Q: What surface does this antibody Fv cover on its target, a CheW-like domain-containing protein from Entotheonella?

Target sequence: MLLLPQRDVRTLESVLDIHTGHPPARGVGWLSYDHQEWPVYGMDAALNPVSDVPASQRICTLLILAEGYFGLLCSDITTVQGSAVEFRPLPPAMAKPNTPLSALALFRDRVGLVSTTMALAAHFHVNVATLTIT

Starting Fv: VH: EVKLLESGGGLVKPGGSLKLSCTASGIEVRYTSSSWVRQIPEKRLEWVASINLIYNIYYPDSVAGRFTISRDNVRNILYLQMSSLRSEDTALYYCARTKYFIYWGQGTLVTVSS VL: DIVMTQAAFSNPVTLGTSASISCRSTKSLVSSNGMTYLYWYLQKPGQSPQLLIYQLSYRSSGVPNRFSSSGSGTDFTLRISRVEAEDVGVYYCAQGYDYPTTFGGGTKLEIK

Predicted structure:
Amino acid sequence: MLLLPQRDVRTLESVLDIHTGHPPARGVGWLSYDHQEWPVYGMDAALNPVSDVPASQRICTLLILAEGYFGLLCSDITTVQGSAVEFRPLPPAMAKPNTPLSALALFRDRVGLVSTTMALAAHFHVNVATLTIT
Amino acid sequence: EVKLLESGGGLVKPGGSLKLSCTASGIEVRYTSSSWVRQIPEKRLEWVASINLIYNIYYPDSVAGRFTISRDNVRNILYLQMSSLRSEDTALYYCARTKYFIYWGQGTLVTVSS
Amino acid sequence: DIVMTQAAFSNPVTLGTSASISCRSTKSLVSSNGMTYLYWYLQKPGQSPQLLIYQLSYRSSGVPNRFSSSGSGTDFTLRISRVEAEDVGVYYCAQGYDYPTTFGGGTKLEIK
């Protein structure tokens, strides 16, 4: 389970609207939104980029960058209040160089992986010029 | 295999109301954009309503305020509530899925006549 | 609203030869990143429409490569090489650039 700031989410789109014929590097395809094409990415449980849309993932989350968007595949989305979350440092085994993760999040009986839109954009190498404009 | 089936069409007098339904298999209404498109017999197609994953809803001016699109995620049904019907609303009504209208049903006929 | 214009009939063609179907829009369908939001649908007799081409030039799944589409920002052509009897029907262009989404009036493919 991945936690991101809710304000970073522009909208949710169907994975059925991704066209996959010529995917971007490290991505699965492109999504048309607001008269433009945006790159779409997914990752496995080890956070490695995937090359195909996994059958279990039906939602593309459109995340906000300074001058655009990128899509992130997921199976479901829910909201958690920040006051209900206890943050903890990453375990040493997860604290690898260049990890997109910043912390663990504890809430109720669940554990989540904390990241940011910027860290994920860096992880996938999403349009470097877009990252530097923020 | 995706299958869509419209129902609820029929004959209605001007000013009347109808509610159309679209049942589906092989595709879930909660995970895709859904639309209604109508076809005046032997003539052009006209988009009339869309609803997306986060319940953003769009209508053309020709039906705005008279038609309401909705969906039931549990039953996997798309609806079109039509009110204040006019003779120019007479058409074959299709439900469609995705932003590109990839999947279409067979249509349900709505006739608005005195 | 963007108006999409098509002739009601194609030039009649012999089976096995090429056909062309034209479409015009009143506004450019090209976005700032160069994508053209033009779509082609085929409605065979007695059937619902089916998507052939999306975003000017991409064929929908299962569409044979004898269908192709090209165009400028406002003038578009669907080409069918080696026309077959199953290609009979009405071809609609549509724009997905601005709301409301609009369709052309359709072009009926005629075979000699």

A: The heavy chain lies over the target's strand T11 to S14, helical L16 and D17, and nearby R58 and I59. The light chain covers target H19 and H35 to E37. Numbering is sequential along each chain, not an antibody scheme. All structures and effects of sequence changes here are computed, not measured.

Q: What do light-chain M35L and Y97F do in the first trial?

A: Predicted binding is essentially unchanged, so neither is kept. Leucine rests against target E37 as methionine does. Phenylalanine preserves the packing and backbone hydrogen bond with target H35, neither of which requires tyrosine's hydroxyl.

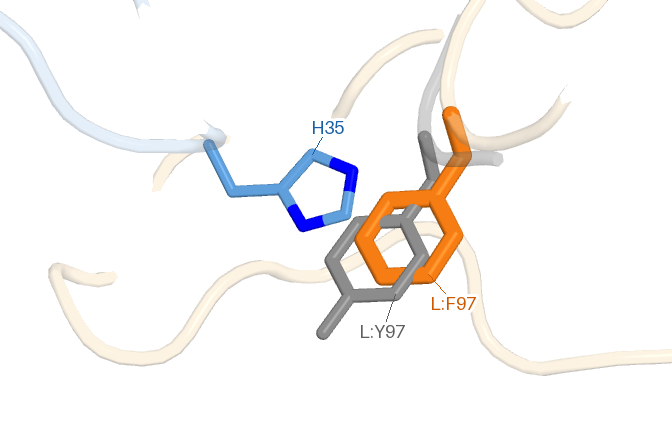
Light-chain Y97F beside target H35, with the old side chain gray, the new one orange and target residues blue. Each close-up shows one of several predicted models, with close polar atoms joined by dashes; the text follows the consensus of the predictions, so the two can differ.

Q: What about heavy-chain Y31R with light-chain S31D and Y37F?

A: Predicted binding is much weaker, and the starting design stays. Originally, heavy-chain Y31 lies against target R58 and I59, while light-chain S31 and Y37 hydrogen-bond to the backbone of target H35 and Q36, respectively. The variant has no reliable placement. An arginine beside target R58 might be repelled, but that replacement is not isolated.

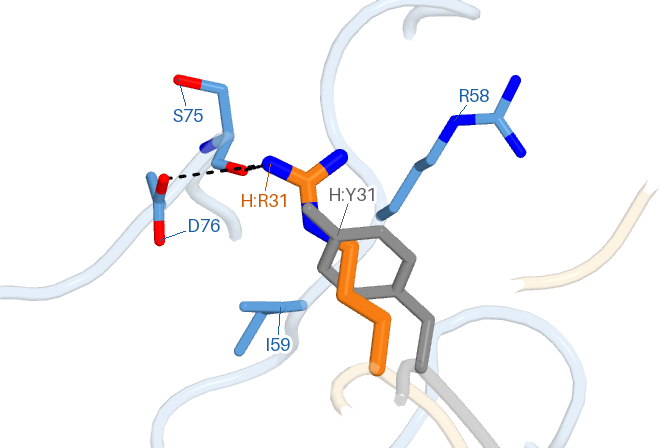
Heavy-chain Y31R with target R58, I59, S75 and D76.

Q: And light-chain Y37F, Y97F and Y99G?

A: The predicted effect is positive, making this the best design so far. Light-chain F37 gives up the hydrogen bond to target Q36, but both phenylalanines still pack against target H35. Light-chain position 99 makes no lasting contact before or after. The rings appear sufficient without hydroxyls, though the contacts do not explain the gain.

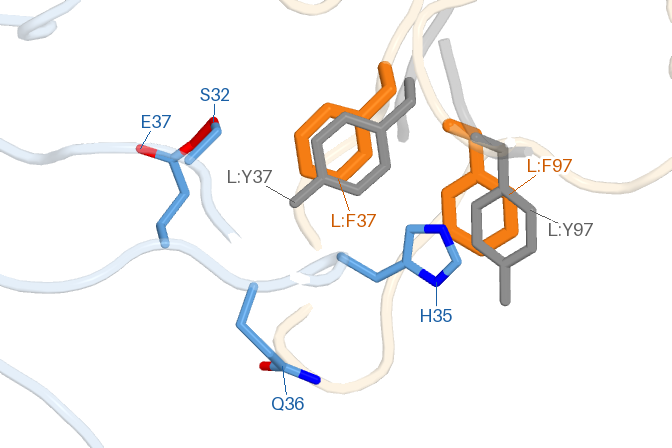
Light-chain Y37F and Y97F with target S32, H35, Q36 and E37.

Q: Building on that, how do heavy-chain L53W and light-chain Y58F fare?

A: The pair is expected to hurt badly and is dropped. Heavy-chain L53 fits against target L12, E13 and S14, whereas light-chain Y58 has no consistent contact in this background. No trustworthy pose emerges afterward. Tryptophan may be too bulky against the strand.

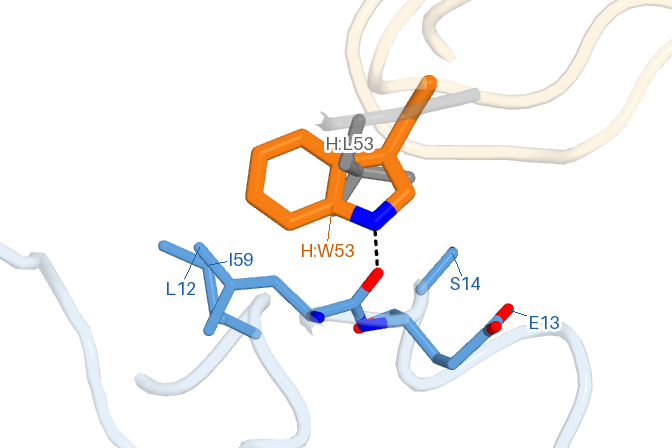
Heavy-chain L53W with target L12, E13, S14 and I59.

Q: What follows from heavy-chain Y31N and T32I with light-chain Y58G?

A: This variant is predicted to bind far worse and is set aside. Heavy-chain Y31 normally hydrogen-bonds to target S14 and R58 and packs on R58 and I59, while heavy-chain T32 grazes target S14 and L16. The new arrangement is uncertain, but lost packing or a glycine-loosened CDR-L2 could contribute.

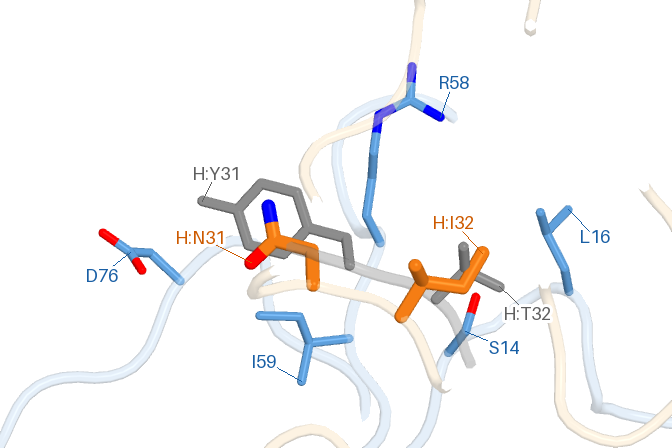
Heavy-chain Y31N and T32I with target S14, L16, R58, I59 and D76.

Q: The next trial combines heavy-chain T32V, K99V and Y103R. What happens?

A: It is computed to be strongly unfavorable, so none is retained. Heavy-chain K99 in CDR-H3 forms a salt bridge with target E13 and hydrogen bonds with target D17 and S32; the other replaced residues only brush the surface. There is no dependable new pose, but valine cannot pair with an acid, which is a plausible cause.

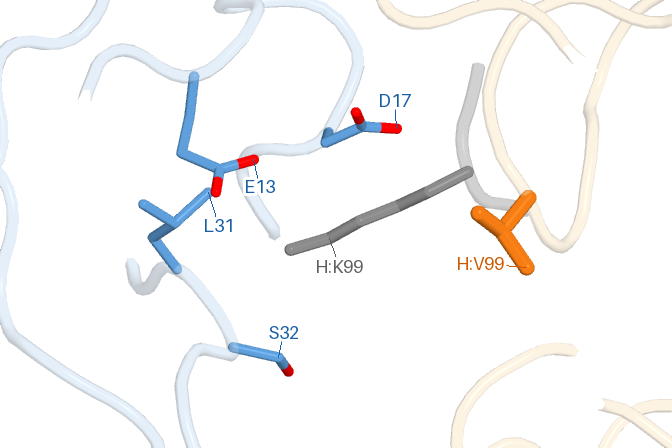
Heavy-chain K99V, overlaid on the earlier design's pose, with target E13, D17, L31 and S32.

Q: How about heavy-chain I27V, L53S and Y103F?

A: The predicted effect is strongly negative, and these are discarded too. On the heavy chain, the shorter V27 loses target L16, though F103 now packs there. S53 hydrogen-bonds to target T11 and L12 but no longer covers E13 and S14. Heavy-chain Y31 also loses target S14 and R58. The new polar contacts apparently cannot make up for the disrupted fit.

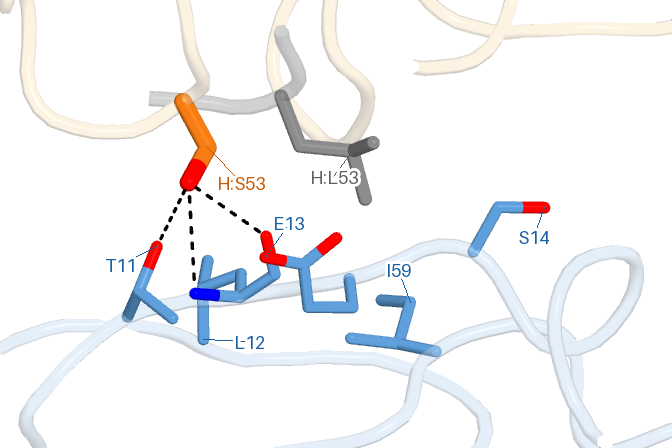
Heavy-chain L53S with target T11 to S14 and I59.

Q: What comes of heavy-chain I102K with light-chain M35L?

A: Predicted binding is stronger, and this becomes the best design so far. The lysine loses isoleucine's faint touch on target L16, while the leucine now packs on target Q36 as well as E37. Light-chain Y54 and Y58 gain hydrogen bonds to target H19 and E37, respectively. The light chain may sit more snugly, but neither replacement can take sole credit: M35L also appears in the neutral first trial.

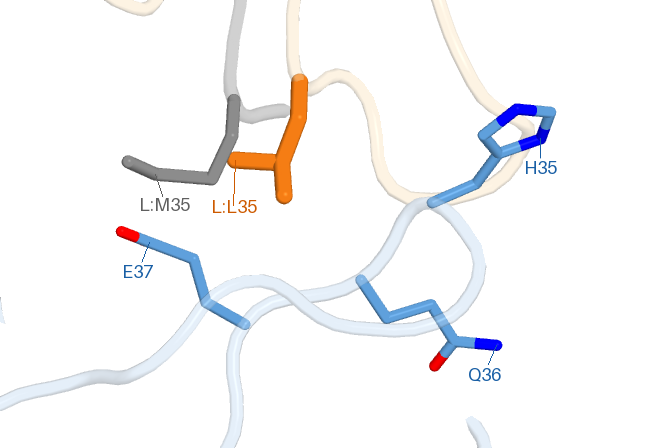
Light-chain M35L with target H35, Q36 and E37.

Q: From there, what do heavy-chain E28I, R30K and F101L do?

A: The predicted effect is neutral, and they are not adopted. Heavy-chain I28 trades a salt bridge with target R58 for a glancing contact. K30 keeps arginine's charge and its salt bridge with target D76, and position 101 stays off the interface. Heavy-chain Y31 gains a hydrogen bond to target D76, possibly offsetting the loss.

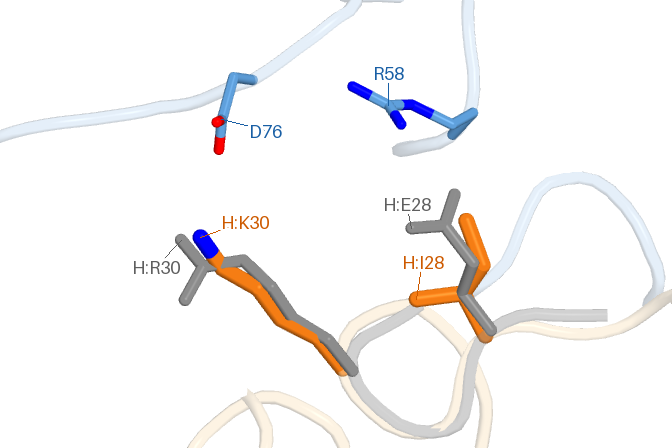
Heavy-chain R30K and E28I with target R58 and D76.

Q: And heavy-chain R30K with heavy-chain Y58R?

A: The variant is predicted to bind about as well, so the best design so far stands. This time the lysine scarcely reaches target D76, suggesting that salt bridge is dispensable. Heavy-chain position 58 has no persistent contact either way.

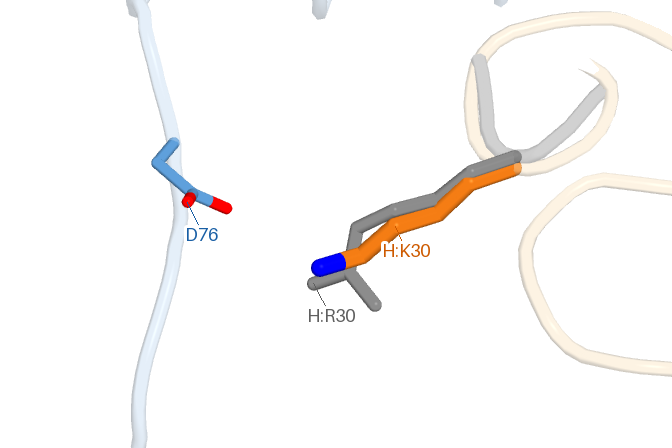
Heavy-chain R30K beside target D76.

Q: What is the result of heavy-chain Y103D with light-chain S31R?

A: Predicted binding is far weaker, and both are left behind. Beforehand, light-chain S31 sits against target H35 and hydrogen-bonds to its backbone, while heavy-chain Y103 has no stable contact. The variant cannot be placed reliably. Arginine may crowd a site suited to serine, or aspartate may disturb the base of CDR-H3.

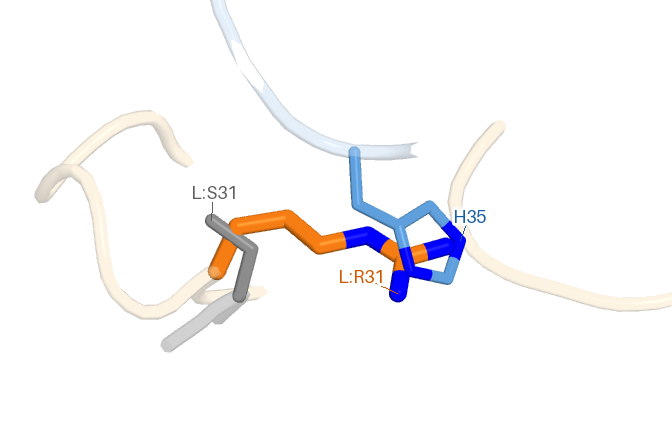
Light-chain S31R, overlaid on the earlier design's pose, with target H35.

Q: How do heavy-chain Y31T and light-chain F37H compare?

A: Together they are expected to hurt and are not kept. Threonine preserves the backbone hydrogen bond to target S14 and packing on target R58 and I59. The new histidine leaves target H35 to hydrogen-bond with target E37. Light-chain S31 also loses target H35, and heavy-chain E28 loses its salt bridge. A looser hold on target H35 may be responsible.

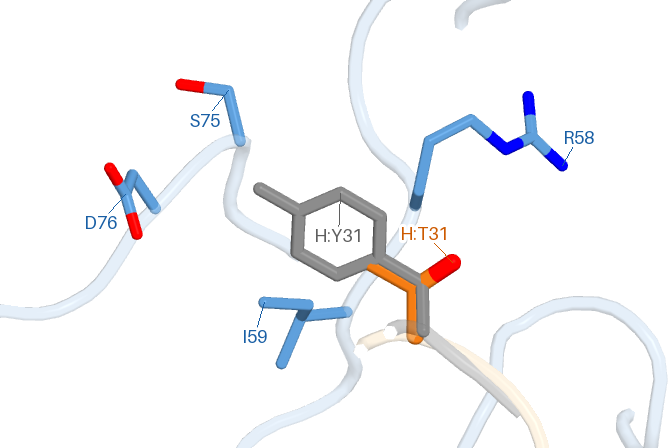
Heavy-chain Y31T with target R58, I59, S75 and D76.

Q: What about heavy-chain R30K and F101L with light-chain S32D?

A: They are computed to be neutral and are not carried forward. The lysine maintains the salt bridge to target D76, and the other positions make no regular contact before or after.

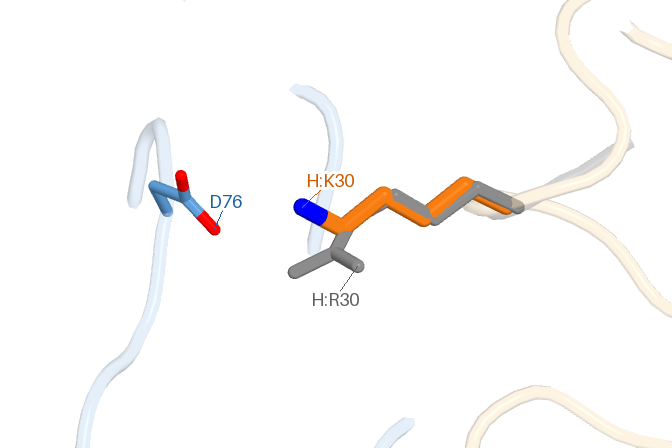
Heavy-chain R30K with target D76.

Q: And heavy-chain E28I with light-chain N33A and S60A?

A: Predicted binding hardly changes, so the best design so far remains. Isoleucine again forfeits the salt bridge to target R58. Light-chain A33 still packs on target Q36 without asparagine's hydrogen bond, and light-chain position 60 stays clear of the target. Neither lost bond seems essential.

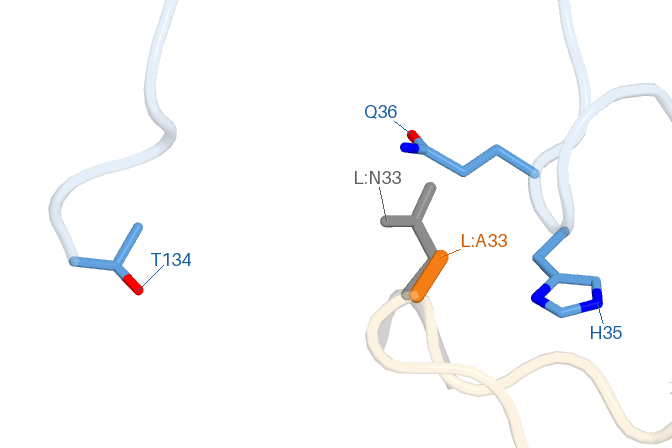
Light-chain N33A with target H35, Q36 and T134.

Q: Which design is best overall?

A: The one from the eighth trial, carrying heavy-chain I102K and light-chain M35L, Y37F, Y97F and Y99G. It has a confidently modelled interface and is predicted to bind better than the start.

Final Fv: VH: EVKLLESGGGLVKPGGSLKLSCTASGIEVRYTSSSWVRQIPEKRLEWVASINLIYNIYYPDSVAGRFTISRDNVRNILYLQMSSLRSEDTALYYCARTKYFKYWGQGTLVTVSS VL: DIVMTQAAFSNPVTLGTSASISCRSTKSLVSSNGLTFLYWYLQKPGQSPQLLIYQLSYRSSGVPNRFSSSGSGTDFTLRISRVEAEDVGVYYCAQGFDGPTTFGGGTKLEIK

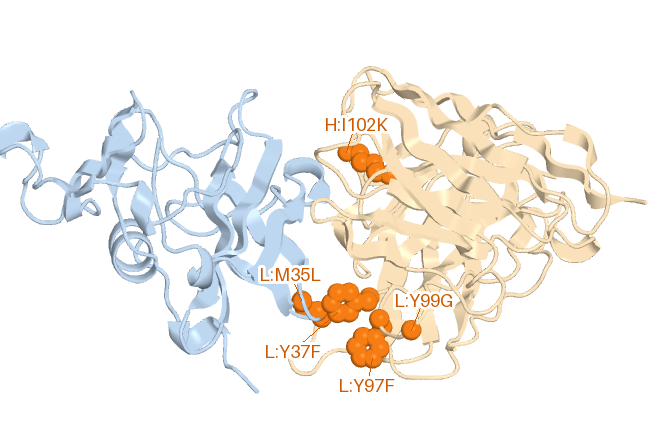
The final complex, with the target pale blue, the binder pale orange and side chains differing from the start as orange spheres.

Q: What does this target want from a binder?

A: On the heavy chain, the predictions favor a positive K99 by target E13 and D17, a medium-sized hydrophobic L53 against the strand, I27 on target L16, and Y31 across target R58 and I59. On the light chain, they favor aromatic F37 and F97 and a small, polar S31 around target H35, with L35, Y54 and Y58 covering target Q36, E37 and H19. The salt bridges from heavy-chain E28 and R30 look negotiable.

Because replacements come in groups, the cautions are inferences: avoid a much larger or smaller residue at heavy-chain 53, charge at position 31 of either chain, losing heavy-chain K99, or trading packing on target H35 for a hydrogen bond elsewhere.